The nanobody's side of an interface with acylphosphatase

The target is acylphosphatase from Synergistota, possibly one domain of a longer protein.

Target sequence: MTLIRKRFLVMGTVQGVGFRHFAARMAMKFGVTGWVRNLPDGAVEVHAQGEREAMDKMEQWLRKGPSSATVTRLVVLETPLKDGESSFAIRHH

Starting nanobody, the first parent: QVQLVETGGGLVQPGGSLRLSCTASGFSFGIGVMTWYRQAPGKQRELVAVISGLGDYTNYTDSVRGRFTISRDNTKNMVYLQMNSLKPEDTAVYYCNVGYRLSWGQGTQVTVSS

Modelled complex:
Amino acid sequence: MTLIRKRFLVMGTVQGVGFRHFAARMAMKFGVTGWVRNLPDGAVEVHAQGEREAMDKMEQWLRKGPSSATVTRLVVLETPLKDGESSFAIRHH
Amino acid sequence: QVQLVETGGGLVQPGGSLRLSCTASGFSFGIGVMTWYRQAPGKQRELVAVISGLGDYTNYTDSVRGRFTISRDNTKNMVYLQMNSLKPEDTAVYYCNVGYRLSWGQGTQVTVSS
Repeated sequence: MTLIRKRFLVMGTVQGVGFRHFAARMAMKFGVTGWVRNLPDGAVEVHAQGEREAMDKMEQWLRKGPSSATVTRLVVLETPLKDGESSFAIRHH
Repeated sequence: QVQLVETGGGLVQPGGSLRLSCTASGFSFGIGVMTWYRQAPGKQRELVAVISGLGDYTNYTDSVRGRFTISRDNTKNMVYLQMNSLKPEDTAVYYCNVGYRLSWGQGTQVTVSS
């Protein structure tokens, strides 16, 4: 199994609709570690790490979001692995 | 500080079974990801199995799929690796971990030999 890390920028109507809560629940469901936060420009930023199949499921979910959200664009960037992540958190900074 | 203790290793014949256990001390066993790795002599550690915090997602490296089963009991703060149909190539030290950390305990030796 290959371990990967990615940064996602989620754009659309994605703040104020429970997106971060659902993202954290889905990350925990898929065994993905990392964190999510709202950005000042209205986007949601997700840093996620896991084995490739789990990360593919997470990315697929992020393209849709919860039913309360409208995701219009997802930007995906590969990032270096991060030691010490054991869970998925909501950040406010 | 988190300390993880692996138990259940041993010497077994090919085709045999072993159940490894992992407990934590100094750590509240939350809904975090748990992993099993192994390291055979002269080889790099490899990720063998992963389980999500609630246990509803698991995955395995291809060489063990269908033979090994990862599970957890959050009420007992335990993670398990059931290893069936063991082969000589499964011989390694096995390590459990919280998430994908690079800090390791002592592990438990599994030796599969005729």

Residues are numbered sequentially along each chain shown. The structures and the binding outcomes below are all computed from models of the target and binder together; none is measured.

1. The first mutant is Asn59Trp + Leu102Arg. In the parent, the binder's Asn59, in CDR2, lies against the target's Met1 and Glu51 and hydrogen-bonds to Glu51 and Glu53. Leu102, in CDR3, lies against the target's Asp83 and makes a hydrogen bond to it through its own backbone. Predicted binding is far weaker, and the parent stays. The model gives no reliable placement for the mutant, so its new contacts can't be read. Trp59 is much larger than asparagine and lacks its amide, which may be costly beside two glutamates, but the pair doesn't show which edit does the harm.

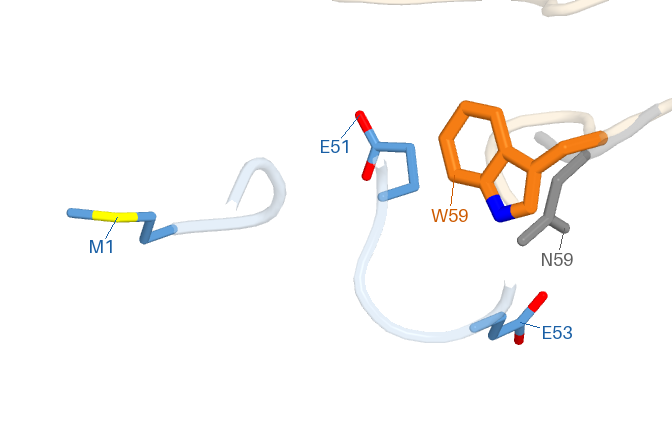
Close-up of Asn59Trp, with the old side chain gray, the new one orange, and the target's Met1, Glu51 and Glu53 blue. The close-ups each come from a single predicted structure, whose polar contacts are dashed; only those that persist from model to model count as bonds in the text.

2. Next comes Leu54Phe + Tyr57His, both in CDR2. The binder's Leu54 has no steady contact with the target. Tyr57 rests against the target's Phe30, Ala54 and Lys57 and hydrogen-bonds to Glu51. Predicted binding is stronger, and both edits are carried forward. Phe54 now covers the target's Met28, while His57 touches Phe30 and Glu53 and hydrogen-bonds to Glu51 and Lys57. The binder's Ser52 also gains a hydrogen bond to the backbone of Lys29, although Val33 loses its backbone pairing with Ser86. The added aromatic surface over Met28 probably helps; the two edits aren't separated.

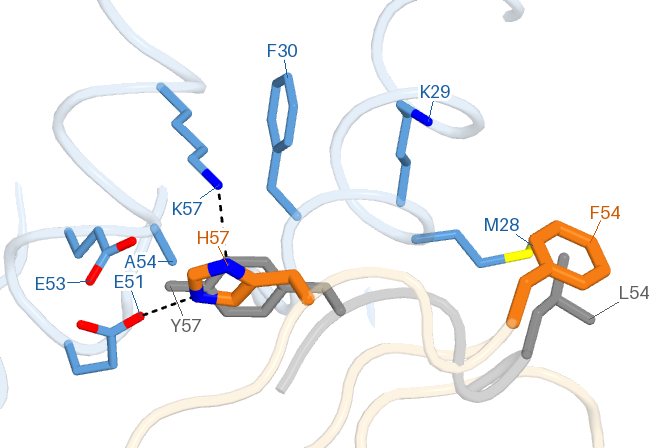
Close-up of Tyr57His and Leu54Phe, with the target's Met28, Lys29, Phe30, Glu51, Glu53, Ala54 and Lys57.

3. The mutant Val33Pro changes one CDR1 residue. In the new parent, the binder's Val33 touches only the target's Gly31. Predicted binding is stronger, so Pro33 joins the parent. It sits against both Gly31 and Thr33 of the target, while the binder's Ser52 loses its contact with Phe30. Proline limits backbone hydrogen bonding, but the parent no longer has such a bond to the target at this position, so the swap probably gives up little.

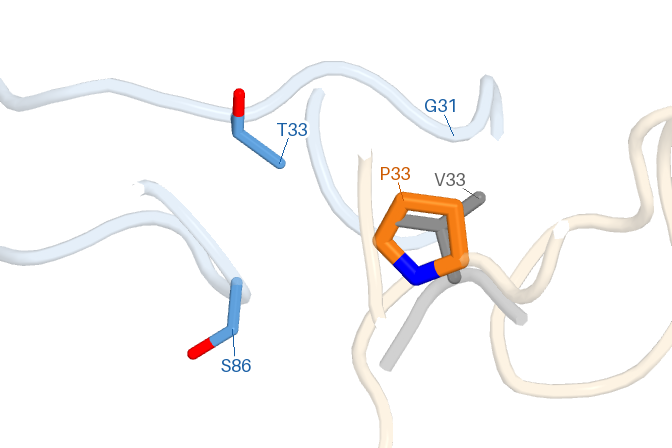
Close-up of Val33Pro, with the target's Gly31, Thr33 and Ser86.

4. Asn59Gln tests the CDR2 asparagine by itself. The binder's Asn59 still touches the target's Met1 and Glu51 and hydrogen-bonds to Glu51 and Glu53. Predicted binding is far weaker, and the parent stays. Again there is no reliable placement to read. Glutamine keeps the amide but is longer by one carbon, so the likely inference is that this site is sensitive to length as well as polarity.

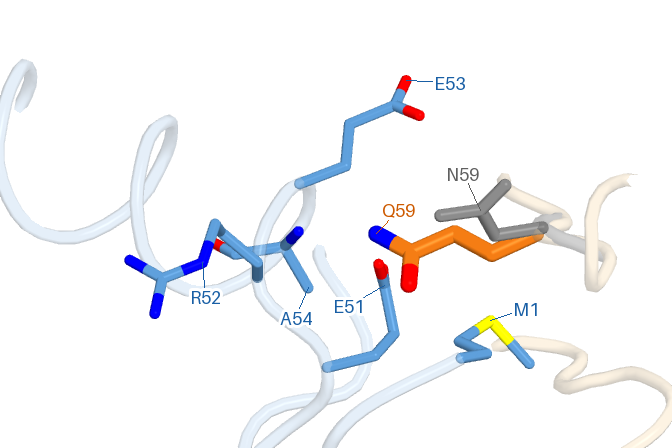
Close-up of Asn59Gln, with the mutant laid onto the earlier design's pose, and the target's Met1, Glu51, Arg52, Glu53 and Ala54.

5. Gly53Phe + Leu102Arg pairs an edit in CDR2 with one in CDR3. The binder's Gly53 only grazes the target's Met28; Leu102 lies against Asp83 and hydrogen-bonds to it through its backbone. Predicted binding is stronger, and both edits are kept. Phe53 now lies firmly against Met28, and Arg102 preserves both of the old contacts with Asp83. The binder's His57 also gains contact with the target's Ala54 and Lys57. Greater hydrophobic cover over Met28 is a plausible reason, and a positive charge near Asp83 may also help, but the shares can't be divided.

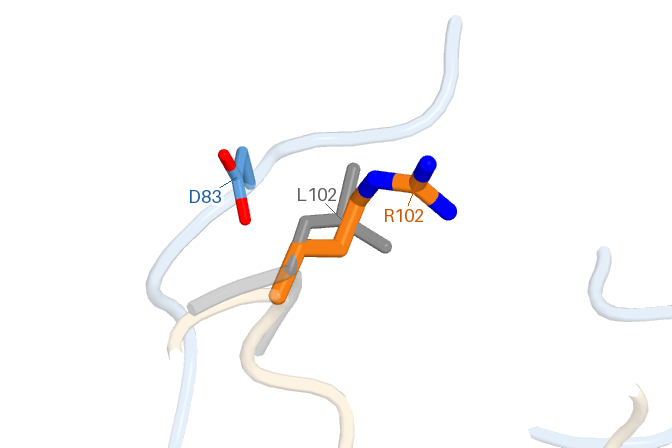
Close-up of Leu102Arg, with the target's Asp83.

6. Ile31Leu + Val98Leu makes two conservative swaps, in CDR1 and CDR3. The binder's Ile31 lies against the target's Met28, and Val98 against Ser86. Predicted binding is about the same, and the parent stays. Leu31 keeps the contact with Met28, whereas Leu98 has only slight contact with Glu85 and Ser86. All these side chains are hydrophobic and similar in size, which probably explains the small effect, though opposing effects could also cancel.

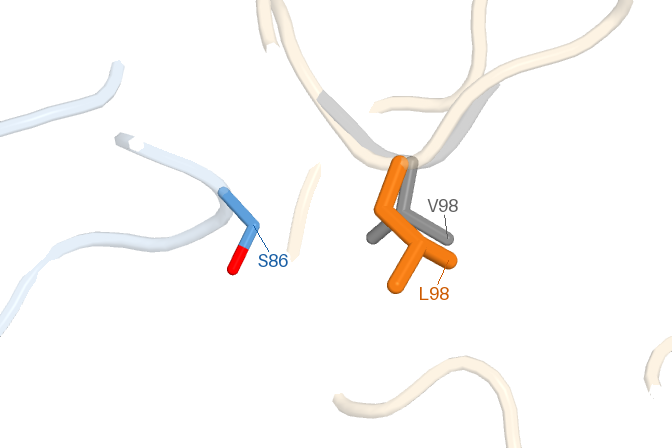
Close-up of Val98Leu, with the target's Ser86.

7. The mutant Gly32Asn + Asn59Tyr alters CDR1 and CDR2. The binder's Gly32 has only light contact with the target's Ser86 and Ser87. Asn59 has its usual contacts with Met1 and Glu51 and its hydrogen bonds to Glu51 and Glu53. Predicted binding is far weaker, and neither edit is kept. No new contacts can be read with confidence. Tyrosine is polar at its tip but much bulkier than asparagine, so size may be the trouble at position 59; the added side chain at position 32 could contribute too.

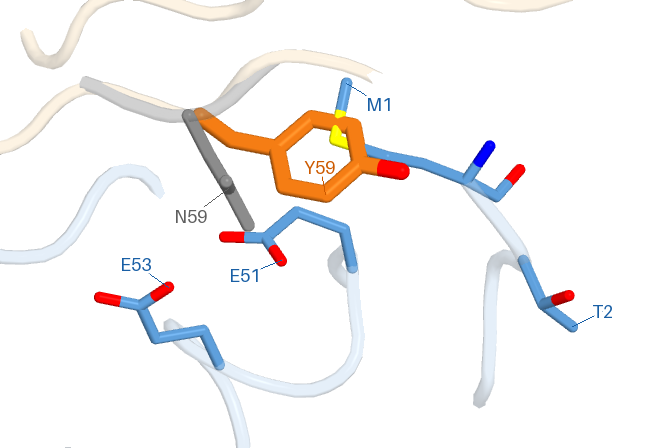
Close-up of Asn59Tyr, with the mutant laid onto the earlier design's pose, and the target's Met1, Thr2, Glu51 and Glu53.

8. Asn59Asp is nearly the same size as the residue it replaces. The parent's Asn59 touches the target's Met1 and Glu51 and hydrogen-bonds to Glu51 and Glu53. Predicted binding is far weaker, and the parent stays. Asp59 still touches Met1 and Glu51, but its negative charge now sits close to those of Glu51 and Glu53. Charge repulsion is the likely reason.

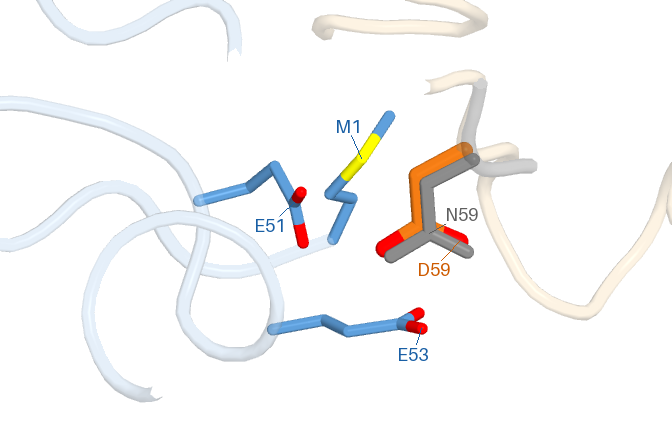
Close-up of Asn59Asp, with the target's Met1, Glu51 and Glu53.

9. Phe54Ile + Asn59Gly trims two CDR2 side chains. The binder's Phe54 covers the target's Met28, while Asn59 touches Met1 and Glu51 and hydrogen-bonds to Glu51 and Glu53. Predicted binding is far weaker, and the parent stays. Ile54 turns to Lys29 instead, and Gly59 keeps only faint contact with Met1 and Glu51. Arg102 gains a salt bridge with Asp83, evidently without making up the loss. Removing the amide that meets the two glutamates is a likely cause, but the loss of aromatic cover is mixed in with it.

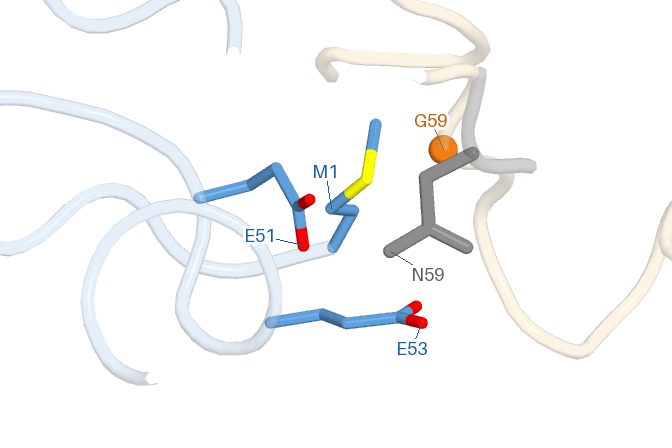
Close-up of Asn59Gly, with the target's Met1, Glu51 and Glu53.

10. Asp56Gly removes a charged CDR2 side chain. The binder's Asp56 lies against the target's Lys29 and forms a salt bridge with it. Predicted binding is about the same, and the parent stays. Gly56 has no steady contact with the target. The salt bridge therefore seems to add little in the model, perhaps because it is exposed to water.

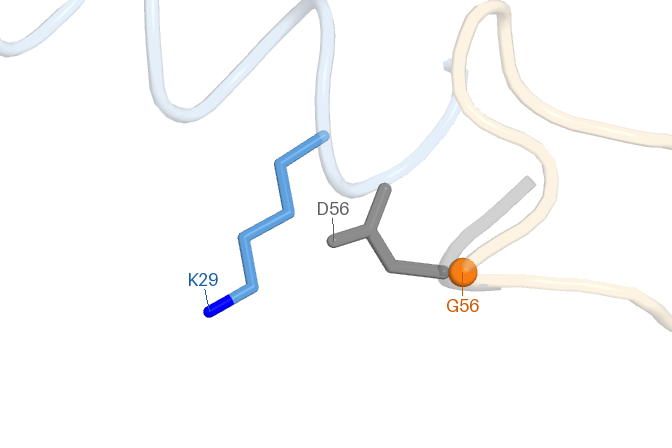
Close-up of Asp56Gly, with the target's Lys29.

11. Asn59Arg + Tyr100Phe combines CDR2 and CDR3. The binder's Asn59 touches Met1 and Glu51 and hydrogen-bonds to Glu51 and Glu53 of the target. Tyr100 lies against Leu3, Thr33 and Gly50, hydrogen-bonds to the backbone of Gly31, and pairs backbone to backbone with Glu85. Predicted binding is far weaker, and the parent stays. Arg59 does form salt bridges with both glutamates, while Phe100 keeps its packing and backbone pairing but loses the bond to Gly31. The contacts don't fully explain so large a drop; arginine's size may outweigh its favorable charge.

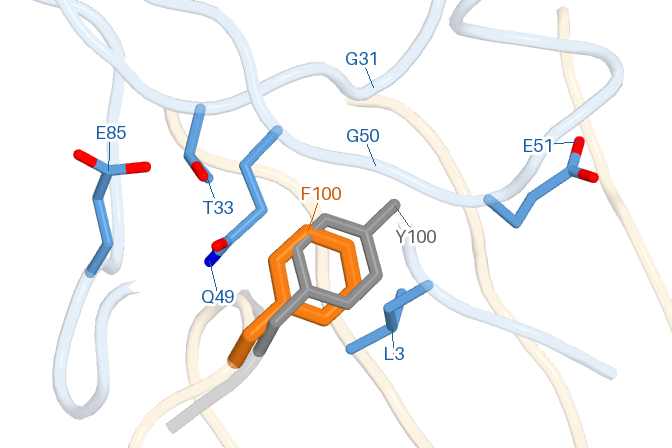
Close-up of Tyr100Phe, with the target's Leu3, Gly31, Thr33, Gln49, Gly50, Glu51 and Glu85.

12. Ser52Asn + Asn59Asp stays within CDR2. The binder's Ser52 hydrogen-bonds to the backbone of the target's Lys29; Asn59 touches Met1 and Glu51 and hydrogen-bonds to Glu51 and Glu53. Predicted binding is far weaker, and the parent stays. Asn52 retains the bond to Lys29, but Asp59 again brings negative charge near the two glutamates, and Asp56 loses its contacts with Lys29. Repulsion at position 59 is the likely main cause, since that edit alone also weakens predicted binding greatly. The effect of Asn52 remains hidden.

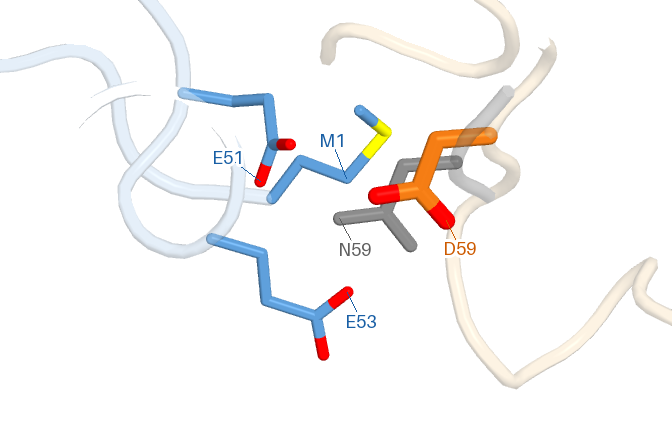
Close-up of Asn59Asp, with the target's Met1, Glu51 and Glu53.

13. The mutant Val50Lys + Arg101His changes CDR2 and CDR3. The binder's Val50 lies against the target's Glu51, and Arg101 against Gly84 and Ser86. Predicted binding is far weaker, and the parent stays. The model offers no dependable placement, so the contacts can't explain the result. Lysine's charge would seem to suit Glu51, but it is longer than valine and may not fit; the separate effect of His101 is unknown.

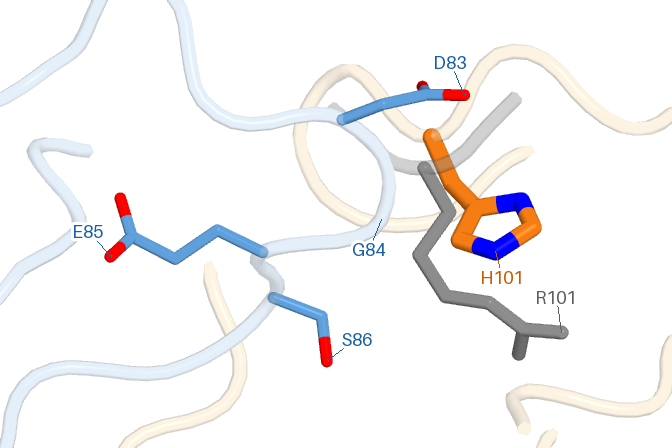
Close-up of Arg101His, with the target's Asp83, Gly84, Glu85 and Ser86.

14. Gly32Leu tests CDR1 alone. The binder's Gly32 lightly touches the target's Ser86 and Ser87. Predicted binding is far weaker, and the parent stays. Leu32 gains contact with Ser87, but the binder's Arg101 loses its contact with Ser86. A bulky, greasy side chain probably suits this polar spot poorly, despite the added contact.

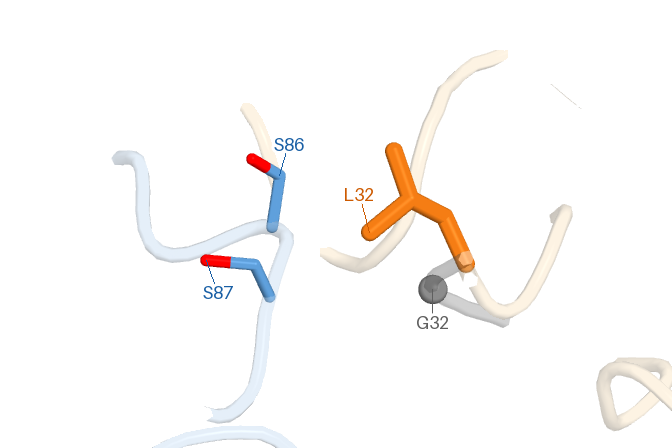
Close-up of Gly32Leu, with the target's Ser86 and Ser87.

15. Ser52Thr is a small change in CDR2. The binder's Ser52 hydrogen-bonds to the backbone of the target's Lys29. Predicted binding is weaker, and the parent stays. Thr52 loses that bond and only skims Met28, Lys29, Phe30 and Gly31. Nearby, Val50 loses contact with Glu51, and Asp56 with Lys29. Threonine keeps the hydroxyl, so its extra methyl group is the likely source of the trouble.

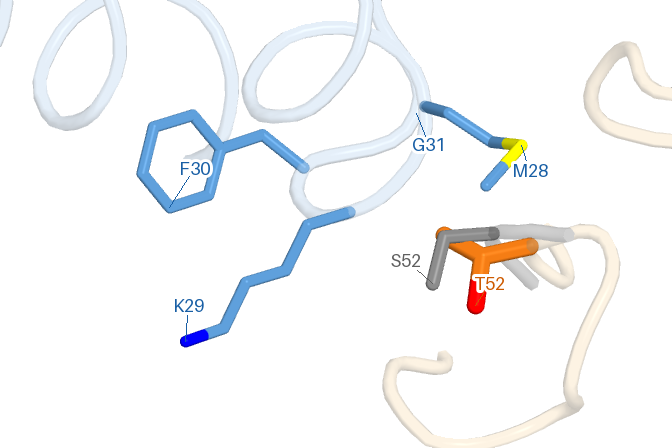
Close-up of Ser52Thr, with the target's Met28, Lys29, Phe30 and Gly31.

16. Phe29Asn changes a CDR1 residue that has no steady contact with the target. Predicted binding is stronger, and Asn29 is carried forward. The new side chain makes only slight contact with the target's Ser87. Asparagine's polarity may suit the neighborhood of that serine better than phenylalanine does, but so faint a contact hardly explains the gain.

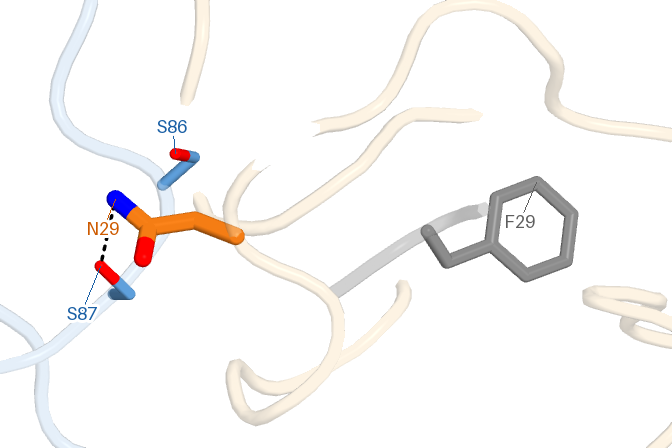
Close-up of Phe29Asn, with the old binder laid onto the new pose, and the target's Ser86 and Ser87.

17. Asp56Glu + His57Tyr revisits CDR2. The binder's Asp56 touches the target's Lys29 and forms a salt bridge with it. His57 lies against Phe30, Glu53, Ala54 and Lys57 and hydrogen-bonds to Glu51 and Lys57. Predicted binding is about the same, and the parent stays. Glu56 touches Lys29 without the salt bridge. Tyr57 keeps the contacts with Phe30, Ala54 and Lys57 and the bond to Glu51, and adds one to the backbone of Ala54. Histidine and tyrosine are both aromatic and polar, which may be why they can stand in for each other here.

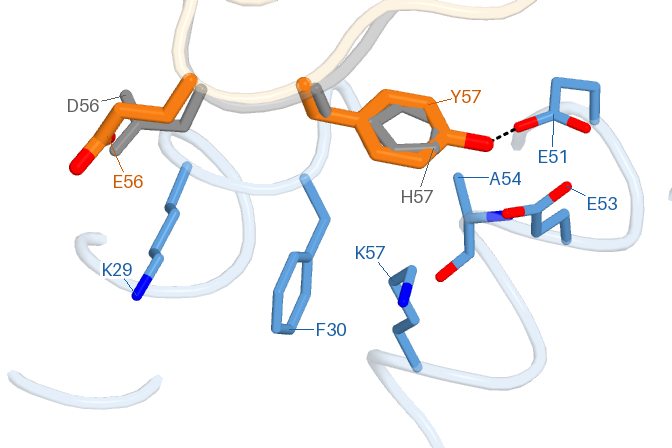
Close-up of His57Tyr and Asp56Glu, with the target's Lys29, Phe30, Glu51, Glu53, Ala54 and Lys57.

18. Tyr100Met tests the CDR3 tyrosine by itself. The binder's Tyr100 lies against the target's Leu3, Thr33, Gln49 and Gly50, hydrogen-bonds to the backbone of Gly31, and pairs with the backbone of Glu85. Predicted binding is weaker, and the parent stays. Met100 retains contact with Leu3 and the backbone pairing, but loses the other packing and the bond to Gly31. Methionine has neither an aromatic ring nor a hydroxyl, and that is the likely reason.

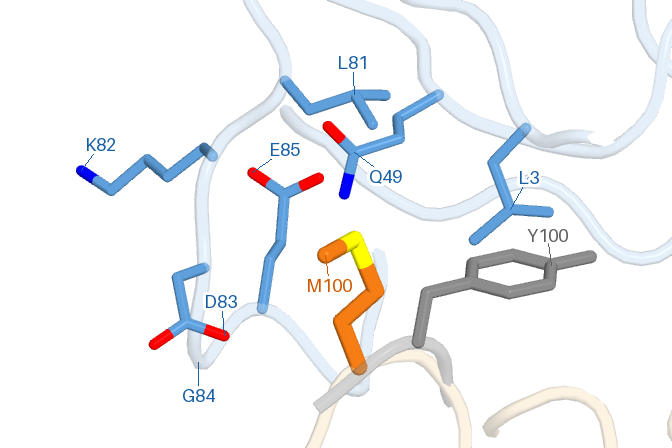
Close-up of Tyr100Met, with the target's Leu3, Gln49, Leu81, Lys82, Asp83, Gly84 and Glu85.

19. Gly32His + Val98Gln adds polar side chains in CDR1 and CDR3. The binder's Gly32 lightly touches the target's Ser86 and Ser87; Val98 does the same with Glu85 and Ser86. Predicted binding is weaker, and the parent stays. His32 gains contact with Ser86 and a hydrogen bond to its backbone, Gln98 still has only light contact, and Arg101 loses its contact with Gly84. The added bulk at position 32 may disturb the neighboring loop, though the pair leaves this unsettled.

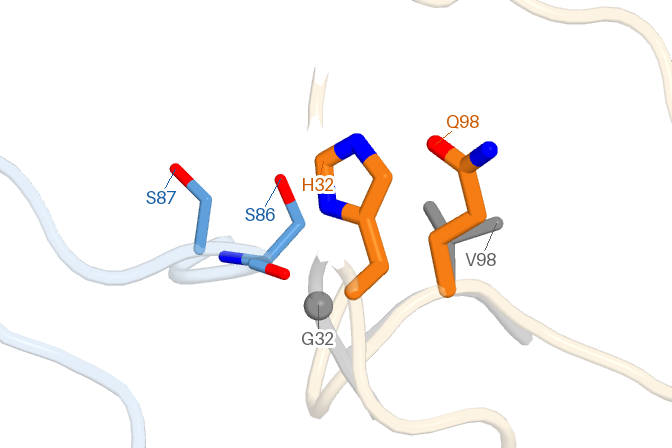
Close-up of Gly32His and Val98Gln, with the target's Ser86 and Ser87.

The overall best is the Phe29Asn mutant, which also carries Pro33, Phe53, Phe54, His57 and Arg102. Its predicted binding is far stronger than that of the starting nanobody, and its modeled interface is confident.

Final sequence: QVQLVETGGGLVQPGGSLRLSCTASGFSNGIGPMTWYRQAPGKQRELVAVISFFGDHTNYTDSVRGRFTISRDNTKNMVYLQMNSLKPEDTAVYYCNVGYRRSWGQGTQVTVSS

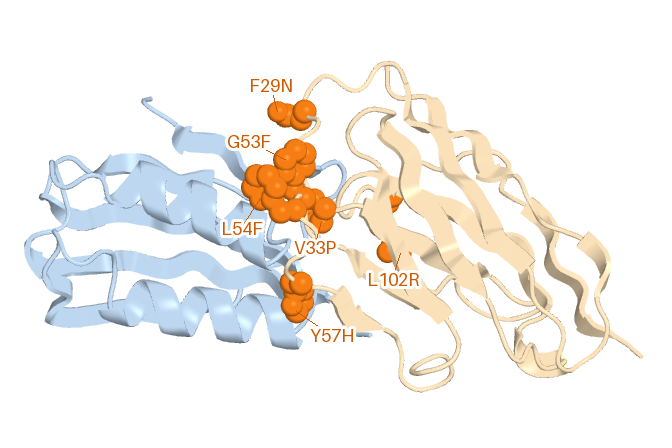
The whole final complex, with the target pale blue, the binder pale orange, and the side chains that differ from the start shown as orange spheres.

What does this target want from a binder? The predictions most clearly favor asparagine at binder position 59, facing the target's Met1, Glu51 and Glu53. Glutamine and aspartate each fail there alone, and every pair that replaces Asn59 also fares far worse. The site seems to want a compact, neutral, polar side chain; avoid negative charge and extra length, and don't count on a salt bridge to rescue arginine.

Around the target's Met28, the predictions favor hydrophobic cover from Ile31, Phe53 and Phe54, though the gains with the two phenylalanines came in pairs. At position 57, an aromatic side chain that can also hydrogen-bond fits the patch from Phe30 to Lys57, and both histidine and tyrosine serve. Ser52 should stay small enough to reach the backbone of Lys29. Position 56 is tolerant, even of glycine.

In CDR3, Tyr100 offers both a ring and a hydroxyl, and methionine is a poor substitute. Arg102 is compatible with the acidic Asp83, but its own contribution is not isolated. In CDR1, proline at 33 and asparagine at 29 are each favored by a single edit. Glycine is the safest choice at 32, near Ser86 and Ser87: leucine alone is strongly disfavored, and the pairs containing asparagine or histidine also lose.